Nanobody design against a Bacteroidota NAD(P)-binding domain-containing protein

The target was an NAD(P)-binding domain-containing protein from Bacteroidota, with this sequence: MNITIFGGTGPAGLLVIEKALADGHRVVTYVRPSTSISIENSKLVIIRGELSDAGRIEEAVIGADAVISLIGPKKKSKQLDISIGYMNIIAAMKKTGTKRLITAVSSSYSDPNDSFQFMVSFGVVMLKVLAPGILKDIVTFGDLIRNSGLDWTMARVPMLKTKPAQGNIHIGYAGDGKFSFFELSRADLANFLLAQLDTNDYLYKAPAISK

The starting nanobody, numbered sequentially rather than by an antibody scheme, was: QVQLQESGGGLVAAGGSLRLSCAASGNLDSSHIVGWYRQAPGKERELVASIFYDGGANYADSVKGRFTISRDNAKNTVYLAMASLKPEDTAVYYCAAFDVLDLLLGSIGSYPEEYWGQGTQVTVSS

Backbone model:
Amino acid sequence: MNITIFGGTGPAGLLVIEKALADGHRVVTYVRPSTSISIENSKLVIIRGELSDAGRIEEAVIGADAVISLIGPKKKSKQLDISIGYMNIIAAMKKTGTKRLITAVSSSYSDPNDSFQFMVSFGVVMLKVLAPGILKDIVTFGDLIRNSGLDWTMARVPMLKTKPAQGNIHIGYAGDGKFSFFELSRADLANFLLAQLDTNDYLYKAPAISK
Amino acid sequence: QVQLQESGGGLVAAGGSLRLSCAASGNLDSSHIVGWYRQAPGKERELVASIFYDGGANYADSVKGRFTISRDNAKNTVYLAMASLKPEDTAVYYCAAFDVLDLLLGSIGSYPEEYWGQGTQVTVSS
């Protein structure tokens, strides 16, 4: 398949790029102009630009069968920075006719199927106190994805760990008695995101996934 | 960018005391947790104590009541006061700093900020 990847230079994103290339896909990755990426592969195309550059984002999405995005706010992100990126990605996908959008988002983004889980609620309160602009960005772009009209899936993640893939991840919702706020390996996240290319099981769903 | 430097390690008799210091050369802010970890020969690195910016502290069960972590935000320094030392406390002690926001955000799109010192040896003789 032809896959466009956003947020590919982060730790989970690099694993997604590497596995997609190993599976024989052609990959376009969109990276910030100053970011280094050391992956060398004849099936990898690198396009450099900012999340605010709608034209460069459209160039990256043209001809894609699916878009995988791991963009997310950082401690020092500008207000609504990621939401602007998702607005431009969604607009590009609609214009070019690419419908499949696979994303990873913080478990601080709520879903109607969630039930109460203390550690998830505590995390949301801590974000509200420490970084309210980041929480607003997360809610804004989560809602943009949900209301996009695209064939979307949002993997909602707990704290991520750099570990080998462990398999047998839990896929569910907050408060289901099995979702763990404390751990998911980045390799297991990458495997889950790429698996969504071949299944409709989580179309229009935002499952919480964990160890 | 934060750099951490431990000091205060050494050789001490069982039942003795030591005070470790962790000096940070960058700005630690209210979103940073600082912790002391230790690694004995042939064992995995383990958390000993951690402290939030506001002074809230947590301790491993094996050191509760004997060790005290404290923080001087004006000097950008964290301390570990170790009392009633036992031979099993012998290890290399590491200072580490972590960003709570990175942990809460899952660090999806970036490498998490974690900073480690070089370590200081504590040896408790019987």

Every structure and binding outcome here was computed, not measured.

The first mutant changed leucine 101 to isoleucine and tyrosine 111 to proline, both in the binder's CDR3 loop. The prediction was that this left binding about unchanged. Neither design settled into a reliable pose, so there were no contacts to compare, and the start remained the incumbent.

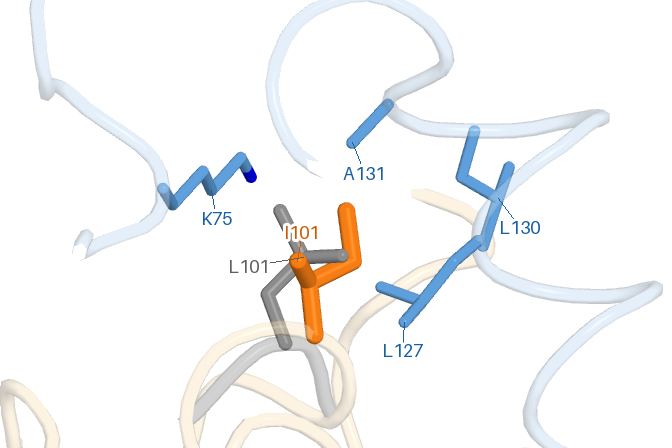
Leucine 101 to isoleucine with target Lys75, Leu127 and Leu130; close-ups show old side chains gray, new ones orange and target residues blue. Dashes in these pictures mark polar contacts in a single prediction; only those that persist from model to model count as bonds in the text.

The variant with tyrosine 111 to glutamate alone was predicted to bind far better. A credible pose emerged, with Glu111 forming a salt bridge to target Arg186 and a hydrogen bond to target Thr162. Its negative charge, which tyrosine and proline lack, probably helped anchor CDR3. This mutant became the incumbent.

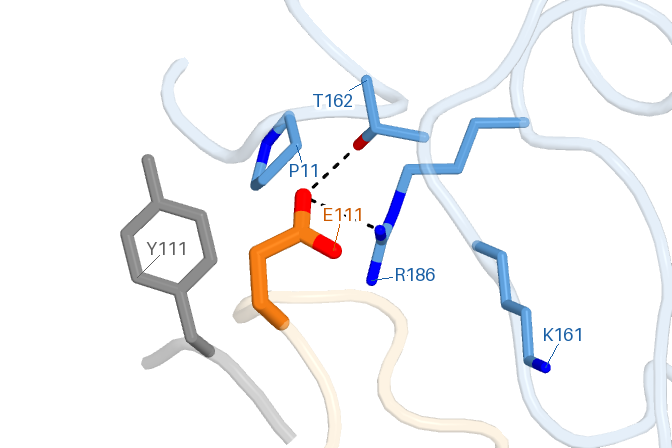
Tyrosine 111 to glutamate with target Thr162 and Arg186, the old binder laid onto the new pose.

After aspartate 54 to glycine and asparagine 58 to aspartate, both in CDR2, modelled binding was better than the incumbent's. Position 54 gave up a marginal contact with target Phe122, while position 58 still rested against target Met119. Removing a charge beside an aromatic ring may have helped, but neither replacement was tested alone. Both were kept.

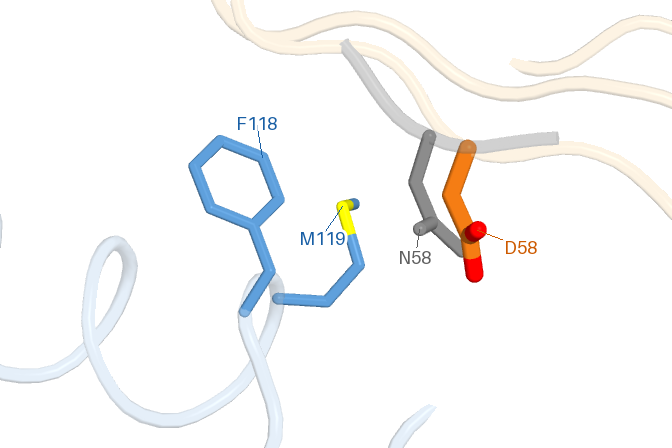
Asparagine 58 to aspartate with target Phe118 and Met119.

Given aspartate 58 to glutamate and glutamate 111 to tryptophan, the binder was expected to bind far worse. It no longer had a dependable pose. Tryptophan cannot replace the salt bridge to target Arg186, a likely cause, although the longer side chain at 58 may also have disturbed packing on target Met119.

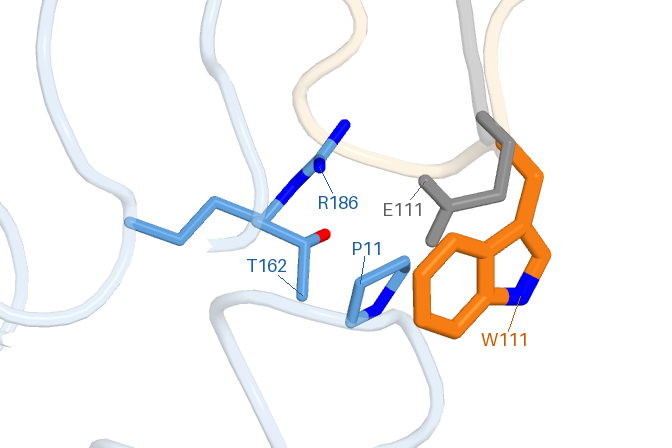
Glutamate 111 to tryptophan with target Pro11, Thr162 and Arg186.

For aspartate 102 to asparagine in CDR3, the model reported severely impaired binding. Asp102 had lain against target Lys75 and Met159 and formed a salt bridge with the lysine. Asparagine is nearly the same size but neutral, so the loss of a reliable pose pointed to the charge as the important feature.

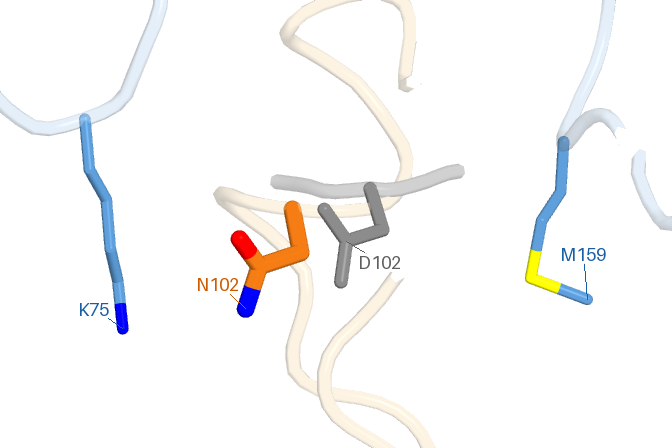
Aspartate 102 to asparagine with target Lys75 and Met159.

The prediction for glycine 56 to methionine in CDR2 was that binding stayed about the same. Glycine had only grazed target Phe118, whereas methionine packed against both Phe118 and Phe122. The added hydrophobic contact brought no clear benefit, and the incumbent stayed.

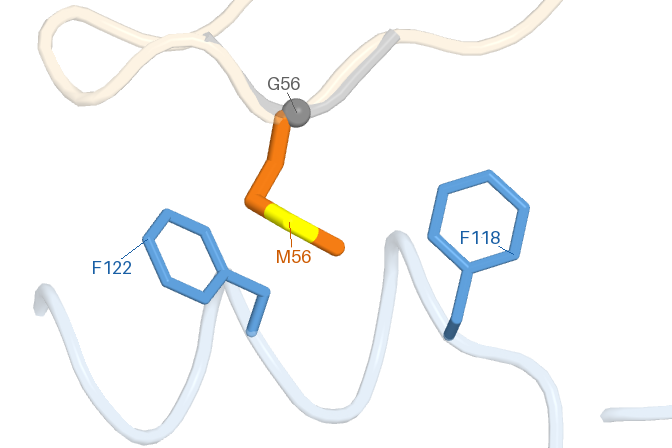
Glycine 56 to methionine with target Phe118 and Phe122.

The mutant with aspartate 29 to serine and serine 30 to glycine, in CDR1, was predicted to bind about as well. Position 29 had no lasting target contact either way, and position 30 still brushed target Met126 but no longer Leu130. Binder Leu104 and Ile108 stopped packing on target Leu127 and Ala104, respectively, at little apparent cost. Neither replacement was kept.

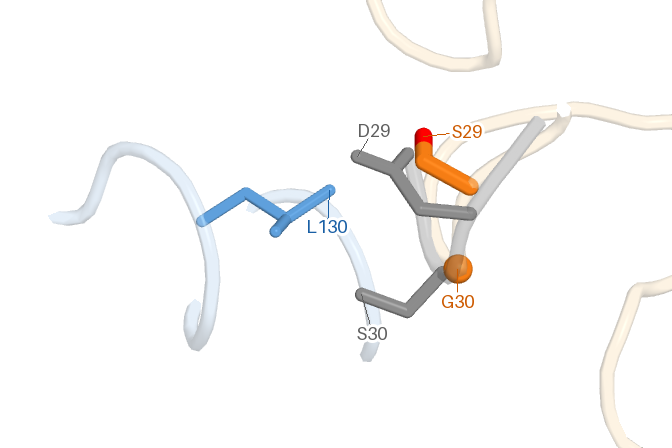
Serine 30 to glycine and aspartate 29 to serine with target Leu130.

With isoleucine 33 to glycine in CDR1 and phenylalanine 52 to lysine in CDR2, computed binding was far below the incumbent's. Ile33 had packed on target Phe182, and Phe52 had covered Met119, Phe122, Gly123 and Met126 on a target helix. Removing one nonpolar side chain and charging the other plausibly explained why no convincing pose remained.

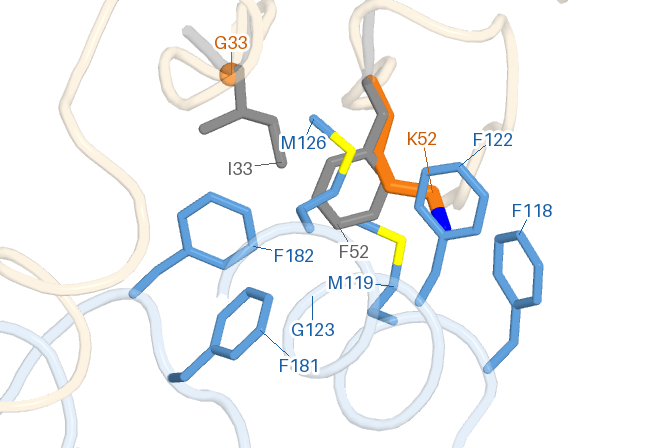
Phenylalanine 52 to lysine and isoleucine 33 to glycine, laid onto the earlier pose, with target Met119, Phe122, Met126 and Phe182.

A binder given serine 107 to glutamate and glutamate 113 to tyrosine, both in CDR3, was expected to bind far worse. Ser107 had hydrogen-bonded to the backbone of target Leu160 and, through its own backbone, to Arg186. Glu113 had formed a salt bridge with target Lys75. The pose became uncertain, and either crowding at 107 or the lost charge at 113 could have been responsible.

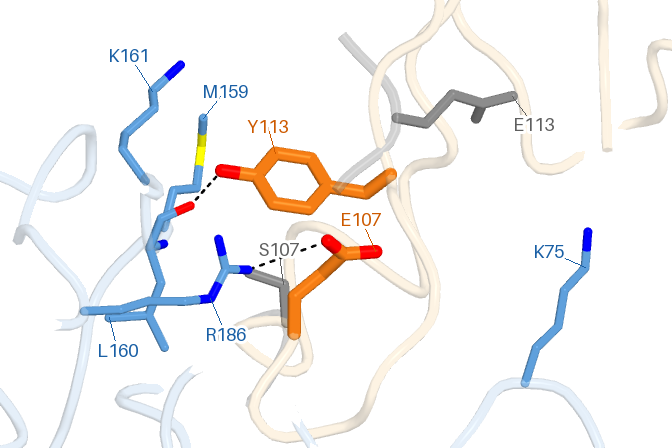
Serine 107 to glutamate and glutamate 113 to tyrosine with target Lys75, Leu160 and Arg186.

Model output for serine 30 to isoleucine in CDR1 with leucine 105 to glutamine in CDR3 indicated weaker binding. Ile30 turned a glancing contact with target Met126 into packing. Leu105, however, had packed on target Lys75, Leu127 and Ile134, and glutamine retained only Ile134. Binder Gly106 also lost its backbone hydrogen bond to target Leu160. A polar amide probably suited this largely nonpolar site poorly.

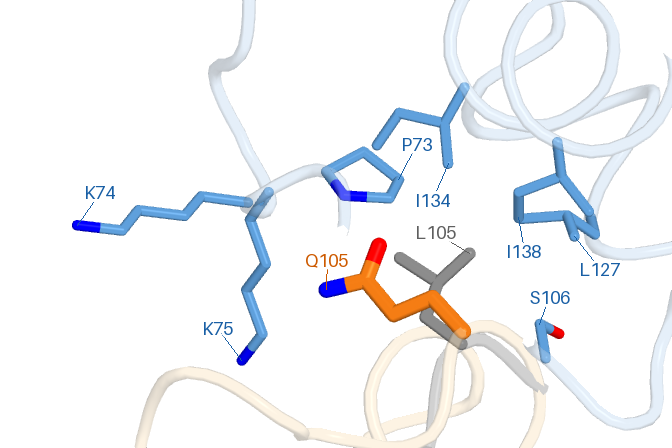
Leucine 105 to glutamine with target Lys75, Leu127 and Ile134.

The prediction was that serine 30 to isoleucine with leucine 104 to threonine in CDR3 strengthened binding. Ile30 again packed on target Met126. The smaller Thr104 kept the backbone hydrogen bond to target Ser106 and the packing on Gly123 and Leu127, but left Phe181. Binder Leu101 gained packing on target Leu127, while binder Ile108 lost target Ala104. The loop may have settled more comfortably, though neither replacement could be credited alone. This became the incumbent.

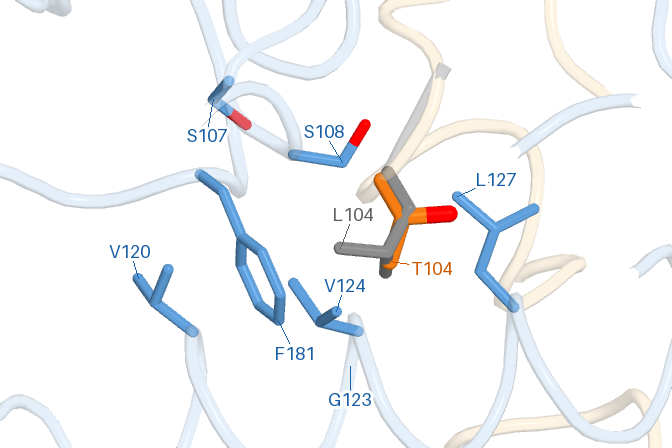
Leucine 104 to threonine with target Gly123, Leu127 and Phe181.

The variant with serine 50 to tyrosine in CDR2 and glycine 106 to leucine in CDR3 was predicted to bind far worse. Tyr50 packed on target Met119 and Phe182, which serine had only skimmed. Leu106 lost glycine's backbone hydrogen bond to target Leu160 and merely brushed Pro73, and binder Asp102 stopped packing on target Lys75 and Met159. A side chain at 106 may have forced the loop out of place.

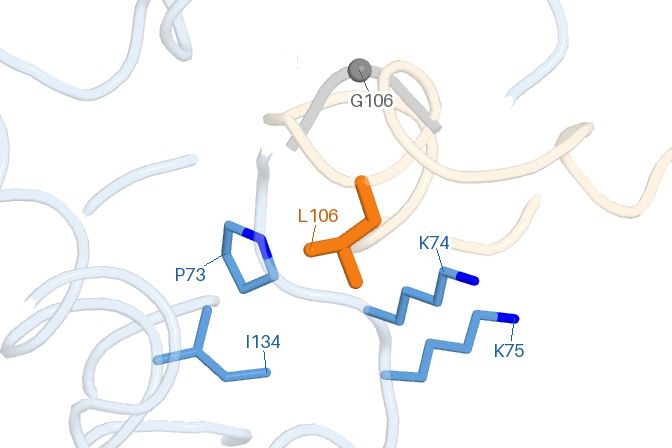
Glycine 106 to leucine with target Pro73, Lys75 and Ile134, the old binder laid onto the new pose.

After isoleucine 33 to phenylalanine in CDR1 and leucine 105 to isoleucine in CDR3, modelled binding was worse than the incumbent's. Phe33 reached target Met119 as well as Phe182, while Ile105 kept leucine's partners and added a backbone hydrogen bond to target Ser106. Binder Val100 gained packing on target Leu130, and binder Thr104 a backbone hydrogen bond to target Ser108. Only binder Phe98's packing on target Phe182 was lost, so the contacts did not readily explain the decline.

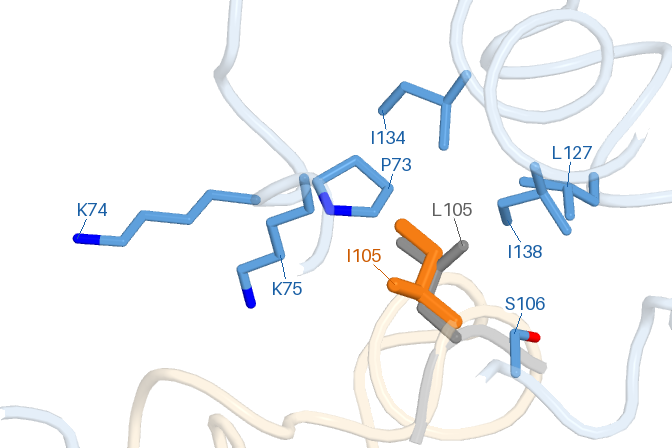
Leucine 105 to isoleucine with target Lys75, Ser106, Leu127 and Ile134.

Given phenylalanine 52 to aspartate in CDR2 and leucine 103 to asparagine in CDR3, the binder was expected to bind far worse. Phe52 had lain along the target helix, and Leu103 against target Met159, Phe181 and Phe182. No trustworthy pose survived, probably because polar groups are costly to bury against such greasy surfaces.

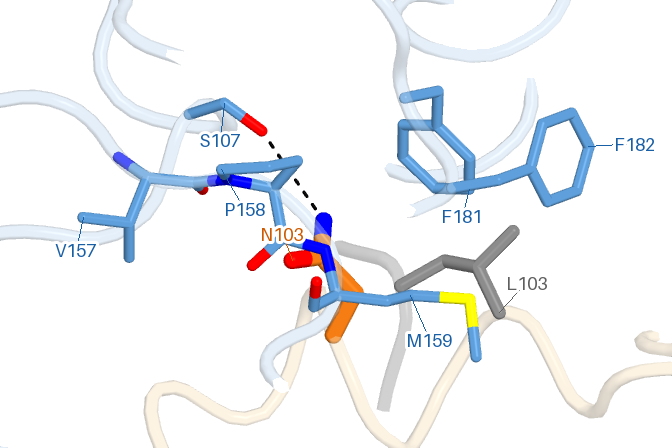
Leucine 103 to asparagine with target Met159, Phe181 and Phe182.

For serine 110 to glycine with glutamate 113 to tyrosine, both in CDR3, the model reported greatly impaired binding. The pose was again uncertain. Ser110 had bonded to target Arg186 through its backbone, which glycine could still do, though it might loosen the loop. Both mutants carrying Tyr113 fared badly, which suggested, without proving, that the salt bridge to target Lys75 mattered.

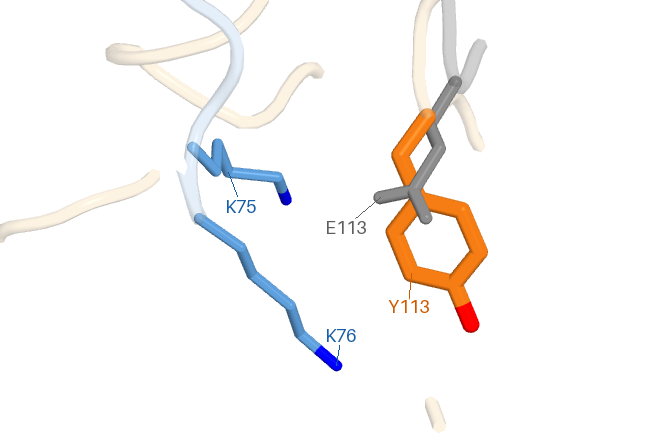
Glutamate 113 to tyrosine with target Lys75 and Lys76.

The best design carried Ile30, Gly54, Asp58, Thr104 and Glu111. It had a confidently modelled interface and was predicted to bind far better than the start. Its sequence was: QVQLQESGGGLVAAGGSLRLSCAASGNLDISHIVGWYRQAPGKERELVASIFYGGGADYADSVKGRFTISRDNAKNTVYLAMASLKPEDTAVYYCAAFDVLDLTLGSIGSEPEEYWGQGTQVTVSS

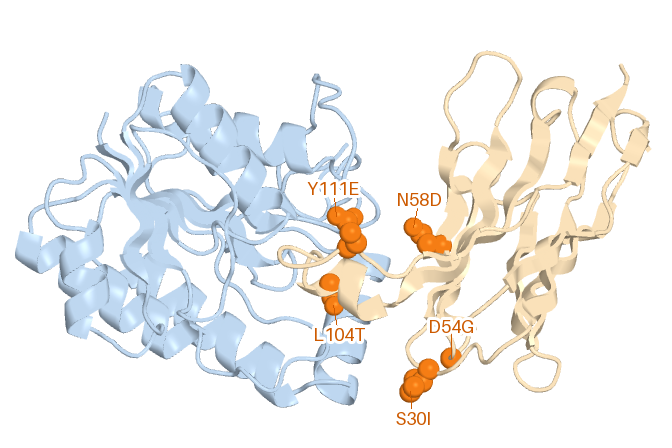
The final complex, with the target pale blue, the binder pale orange and side chains that differ from the start as orange spheres.

Overall, the predictions favored an acidic CDR3 facing the target's basic residues. The clearest evidence, from single replacements, was for binder Glu111 at target Arg186 and binder Asp102 at target Lys75. Binder Asp99 and Glu113 also paired with that lysine. The models further favored nonpolar side chains on the target's hydrophobic surface: binder Phe52 on the helix around Phe122, Ile33 and Leu103 at Phe182, and Leu105 between Leu127 and Ile134. Small residues at binder 106 and 107 appeared to suit the hydrogen bonds to target Leu160, though these preferences, like the nonpolar ones, came from paired replacements.

The predictions argued against neutralizing the key acids, putting polar groups on the hydrophobic anchors or enlarging binder 106 and 107. Extra packing was not enough in itself, since larger side chains at binder 33, 50 and 56 added contacts in mutants with no predicted gain in binding.